Fitting a nanobody to an XRE family regulator

How can a binder grip a surface where oily side chains, exposed backbone and charged lysines lie close together? Nonpolar groups favor burial, while polar groups need a partner in exchange for the water they lose. That is the problem posed by this site on an XRE family transcriptional regulator from Bifidobacterium adolescentis.

Target sequence: MTYGNINDMASARIRAVMAAQNIPVAKVAEVWHQSVDMASRRINGTVELKLSEIDAFASNTGYKPIDFLADRFEIKMPALADVA

Starting nanobody (VHH): QVQLVESGGGLVQAGGSLRLSCAASGYTNGVVVFGWFRQAPGKEREGVAAMIVFTGKTLYADSVKGRFTISRDKGKNTVYLQMDSLKPEDTATYYCAAAVYLDSPDPYDHWGQGTQVTVSS

All structures are predictions, and every effect on binding is computed from them rather than measured. Numbering is sequential along each chain, not an antibody scheme. Edits always refer to the binder, and each mutant is built on and compared with the running best, initially the starting nanobody.

Problem: V32 in CDR1 rests against target N60, T61 and G62, and T55 in CDR2 against target I23. What does V32Y/T55S do?

Solution: Computed binding goes down, and the starting design stays. No reliable binding pose emerges. Tyrosine may crowd the site and serine gives up a methyl group, but this mutant cannot separate those effects.

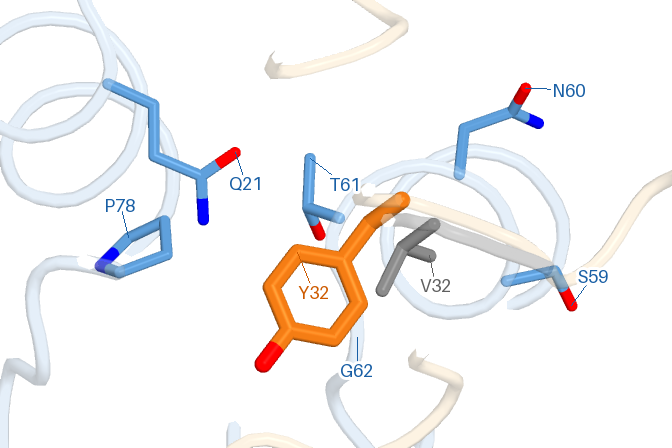
V32Y near target N60, T61 and G62, with the old side chain gray, the new one orange and target residues blue. Each close-up shows one of several predicted models, with close polar atoms joined by dashes; the description keeps to bonds found in a majority of the models.

Problem: F54 in CDR2 lies across target I23, K27, V31, N60 and T61. How does F54L fare?

Solution: It is predicted to stabilize the complex and becomes the running best. Leucine keeps only I23, and framework F37 loses its contact with target V83. The contacts do not explain the gain, though a smaller side chain might let the loop settle more comfortably.

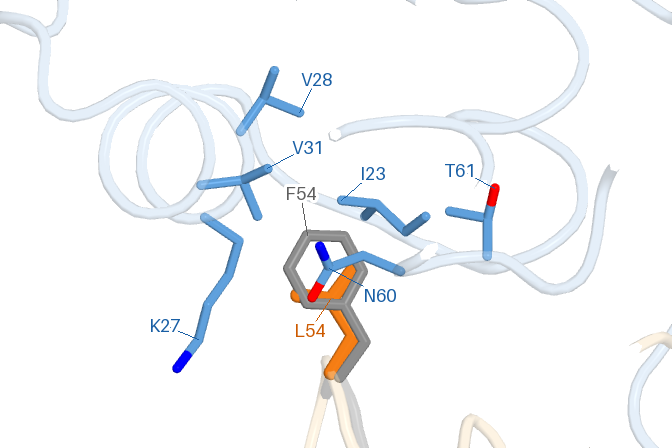
F54L beside target I23, K27 and V31.

Problem: Y101 in CDR3 leans on target Y63 and K64. What follows from Y101R?

Solution: Computed binding falls sharply, and the model cannot place the binder with confidence. Arginine probably suffers from lacking the ring and bringing positive charge near K64.

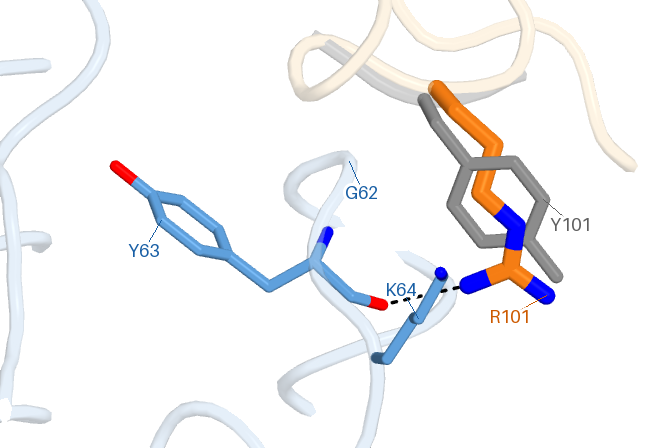
Y101R with target Y63 and K64.

Problem: L102 in CDR3 forms a backbone-to-backbone hydrogen bond with target G62 and nestles against target K76 and P78. What about L102D?

Solution: The edit is predicted to destabilize the complex greatly, leaving no dependable pose. Despite the nearby lysine, a short, charged side chain seems a poor substitute for leucine's nonpolar bulk.

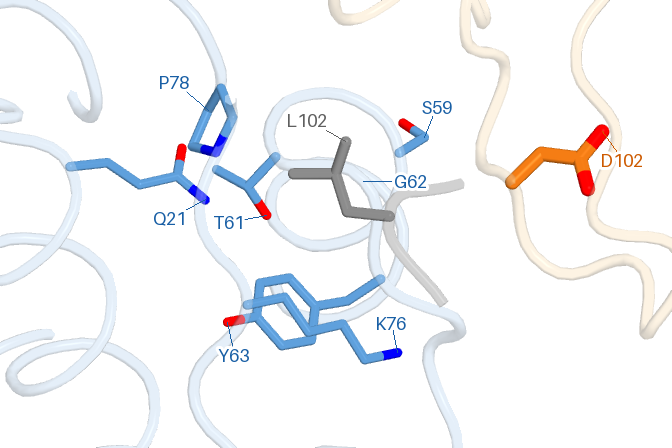
L102D overlaid on the earlier design's pose, near target G62, K76 and P78.

Problem: Y101G removes the side chain lying against target Y63 and K64. What happens?

Solution: Computed binding goes down. Glycine only grazes target G62, while binder D103 gains a salt bridge to target K76. That ion pair apparently cannot make up for the lost ring.

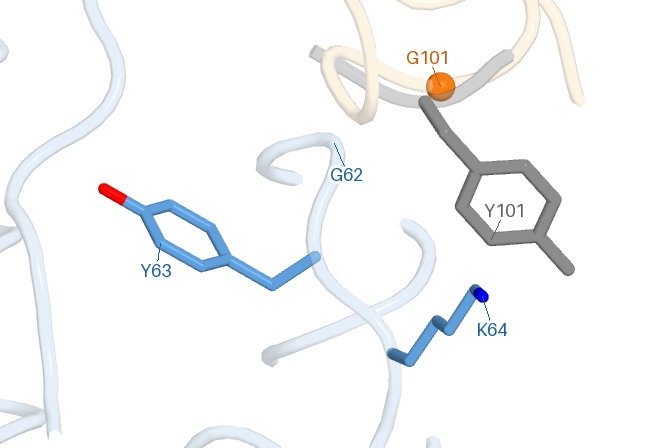
Y101G near target G62, Y63 and K64.

Problem: V32S puts a small hydroxyl side chain where valine meets target N60, T61 and G62. How does the complex respond?

Solution: The edit is predicted to destabilize it. Serine hydrogen-bonds to the G62 backbone, and binder D103 pairs with target K64. Valine's nonpolar fit is probably worth more than these polar additions.

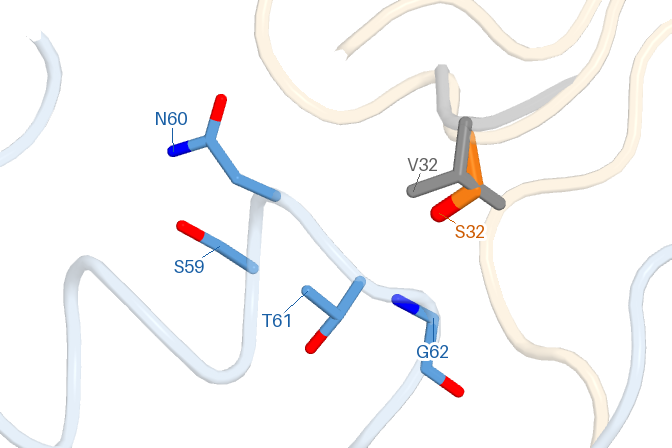
V32S beside target N60, T61 and G62.

Problem: L102V shortens the side chain touching target K76 and P78 while keeping it nonpolar. What is the effect?

Solution: Computed binding drops steeply, with no trustworthy pose. Being hydrophobic is apparently not enough. Valine has less reach, and branching next to the backbone may disturb the hydrogen bond to target G62.

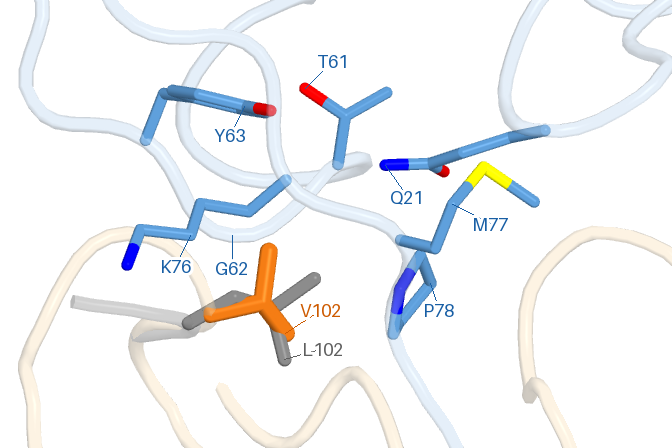
L102V among target G62, K76 and P78.

Problem: T55P/L102G changes the residue touching target I23 and the one touching target K76 and P78. How does this pair fare?

Solution: A large destabilization is predicted, and the binder's position becomes uncertain. Proline restricts the CDR2 backbone, while glycine strips away leucine's packing surface. Either could be responsible.

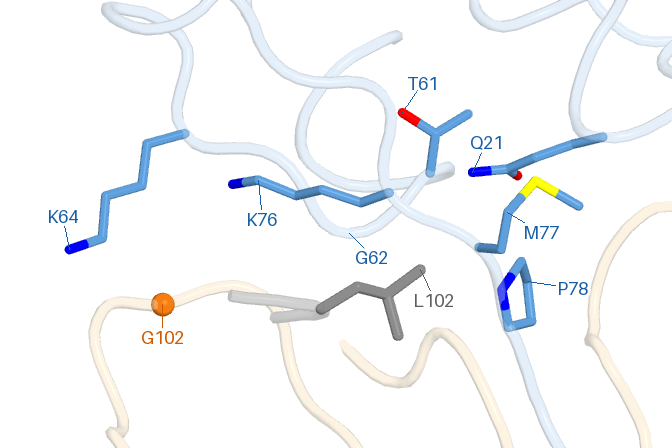
L102G overlaid on the earlier design's pose, near target G62, K76 and P78.

Problem: D106 in CDR3 just brushes target V83. What does D106G do?

Solution: Computed binding goes up, so the running best now carries F54L/D106G. Glycine makes no lasting target contact, but binder D103 forms a salt bridge with target K76. The benefit may be indirect, through a more flexible loop or the removal of charge beside a nonpolar residue.

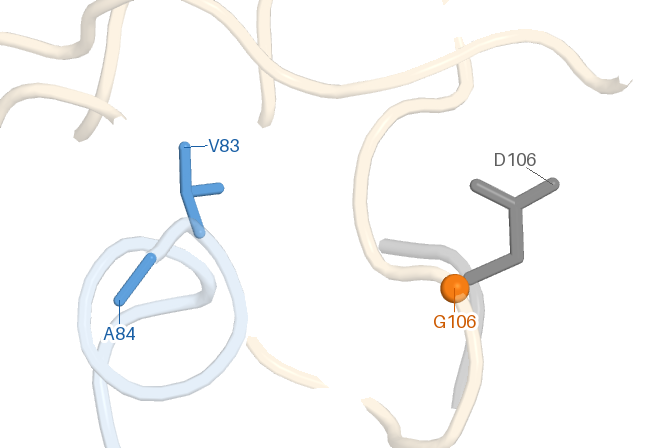
D106G near target V83 and A84.

Problem: L59 in CDR2 contacts target L80, and L102 sits against target G62, K76 and P78. What comes of L59W/L102K?

Solution: Computed binding goes down a long way, and no convincing pose remains. Tryptophan may be too bulky, or lysine may be repelled by K76. Their shares cannot be told apart.

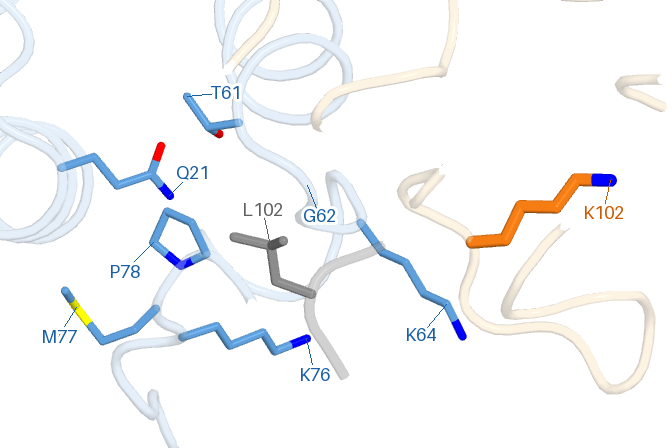
L102K overlaid on the earlier design's pose, near target G62, K76 and P78.

Problem: L59E introduces an acid where leucine meets target L80. What is the result?

Solution: The mutant is predicted to destabilize the complex. Glutamate still touches L80, but its charged tip is probably a poorer neighbor for that oily side chain.

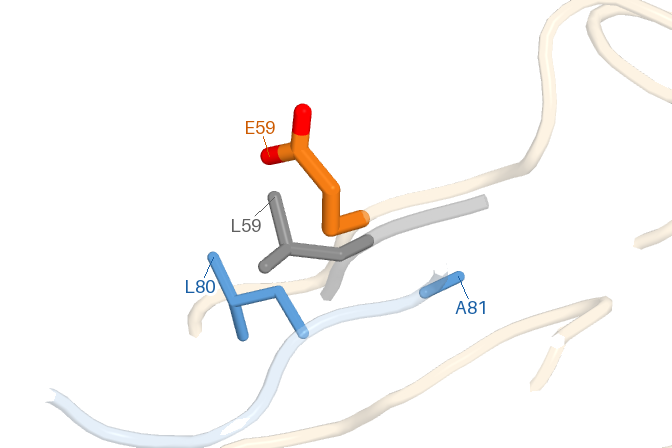
L59E beside target L80 and A81.

Problem: L59 rests on target L80, and Y108 in CDR3 skims target A79. How does L59I/Y108T perform?

Solution: Computed binding falls heavily, without a credible pose. Isoleucine's different branching may fit badly, or the tyrosine may support CDR3 more than its light target contact suggests. Neither edit is isolated here.

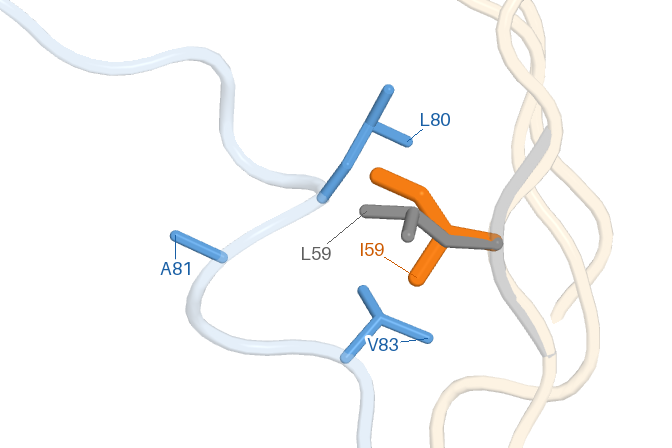
L59I overlaid on the earlier design's pose, near target L80, A81 and V83.

Problem: V32D swaps valine for an acid against target N60, T61 and G62. What happens to the complex?

Solution: It is predicted to be greatly destabilized, and the docking is unreliable. These target residues lie at a helix end, where exposed backbone carbonyls would plausibly disfavor a negative charge.

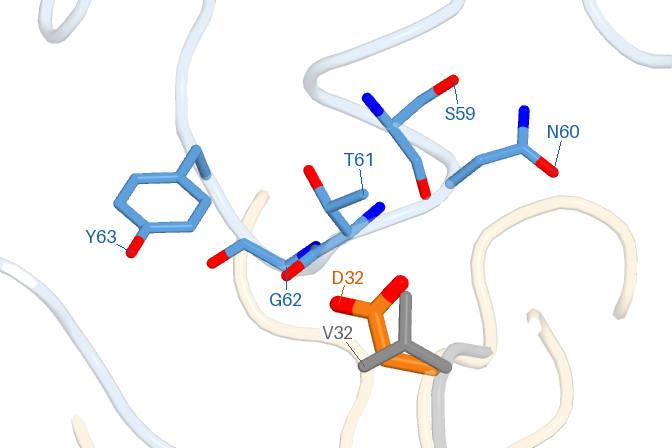
V32D overlaid on the earlier design's pose, near target N60, T61 and G62.

Problem: G30 in CDR1 lightly touches target S59, and V32 covers target N60, T61 and G62. What does G30L/V32Y bring?

Solution: Computed binding drops markedly, and the pose is left in doubt. Both edits add bulk, so crowding is plausible, but the blame cannot be divided.

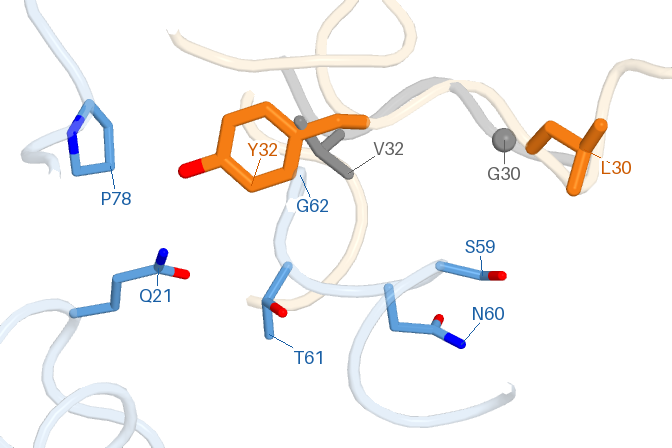
G30L/V32Y near target S59, N60, T61 and G62.

Problem: What does V32Y do alone, replacing the valine against target N60, T61 and G62?

Solution: It is predicted to destabilize the complex severely, again with no settled pose. Tyrosine is thus sufficient for a large loss. Together with the serine and aspartate results, this suggests a snug space suited to a small nonpolar group.

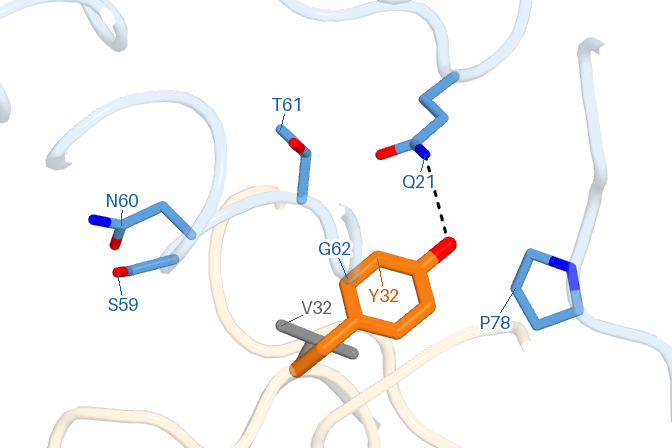
V32Y with target N60, T61 and G62.

Problem: Y101 lies against target Y63 and K64, and D103 pairs with target K76. What follows from Y101G/D103S?

Solution: Computed binding goes down sharply. Glycine barely reaches target G62, and serine only brushes K76. The loss exceeds that of Y101G alone, hinting that the salt bridge helps, although that earlier mutant also lacked D106G.

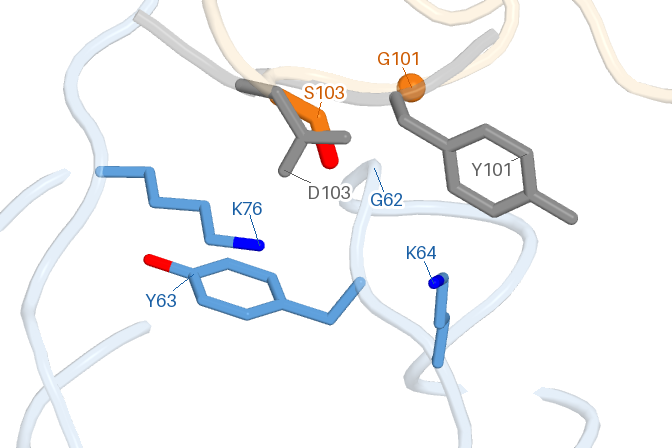
Y101G/D103S near target Y63, K64 and K76.

Problem: I52 in CDR2 touches target P78, while P107 in CDR3 has no persistent target contact. What does I52M/P107E do?

Solution: The pair is predicted to stabilize the complex and becomes the running best. Methionine keeps P78 and reaches target Q21, glutamate hydrogen-bonds to the backbone of target A79, and binder L102 now also touches target M77. Longer reach and a new polar partner may both help, but neither edit can be credited alone.

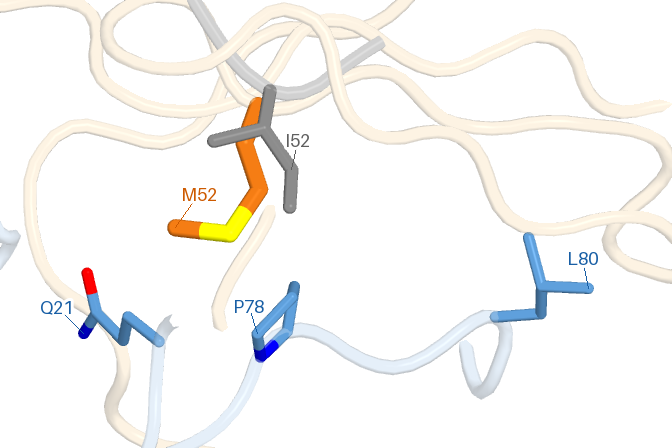
I52M among target Q21, P78 and L80.

The best design overall carries I52M/F54L/D106G/P107E. Its computed binding is far above that of the start, and its interface is predicted with confidence.

Final sequence: QVQLVESGGGLVQAGGSLRLSCAASGYTNGVVVFGWFRQAPGKEREGVAAMMVLTGKTLYADSVKGRFTISRDKGKNTVYLQMDSLKPEDTATYYCAAAVYLDSPGEYDHWGQGTQVTVSS

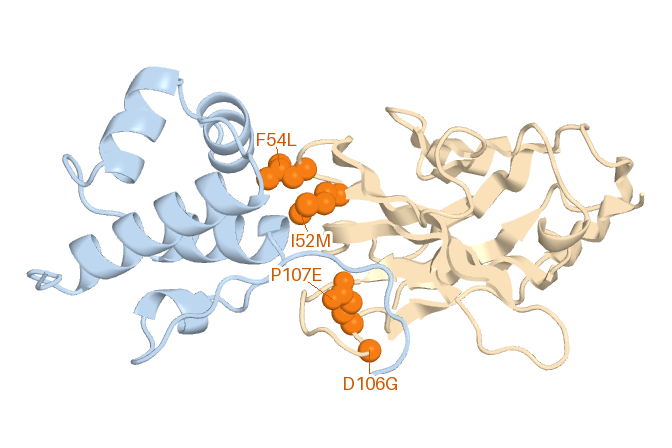
The whole final complex, with the target pale blue, the binder pale orange and side chains differing from the start as orange spheres.

What does this target want from a binder? Around target N60 to K64, the predictions favor a compact nonpolar valine at binder position 32 and an aromatic tyrosine at 101. They favor leucine at 102, whose backbone bonds to target G62 while its side chain meets target K76, M77 and P78. Binder L54, preferred over phenylalanine, joins T55 against target I23.

Along the target's tail, the predictions favor nonpolar cover from binder V33, M52 and L59 over target P78 to L80, with glycine at 106 in CDR3. The final model adds salt bridges from binder D103 to target K76 and from framework R45 to target D82, plus hydrogen bonds from binder E107 and Y108 to the target A79 backbone. None of these polar contacts is tested in isolation.

The predictions argue against bulky or polar side chains at 32, arginine or glycine at 101, shorter or charged replacements at 102, and an acid at 59. They favor adding polar contacts around the nonpolar packing while keeping that packing intact.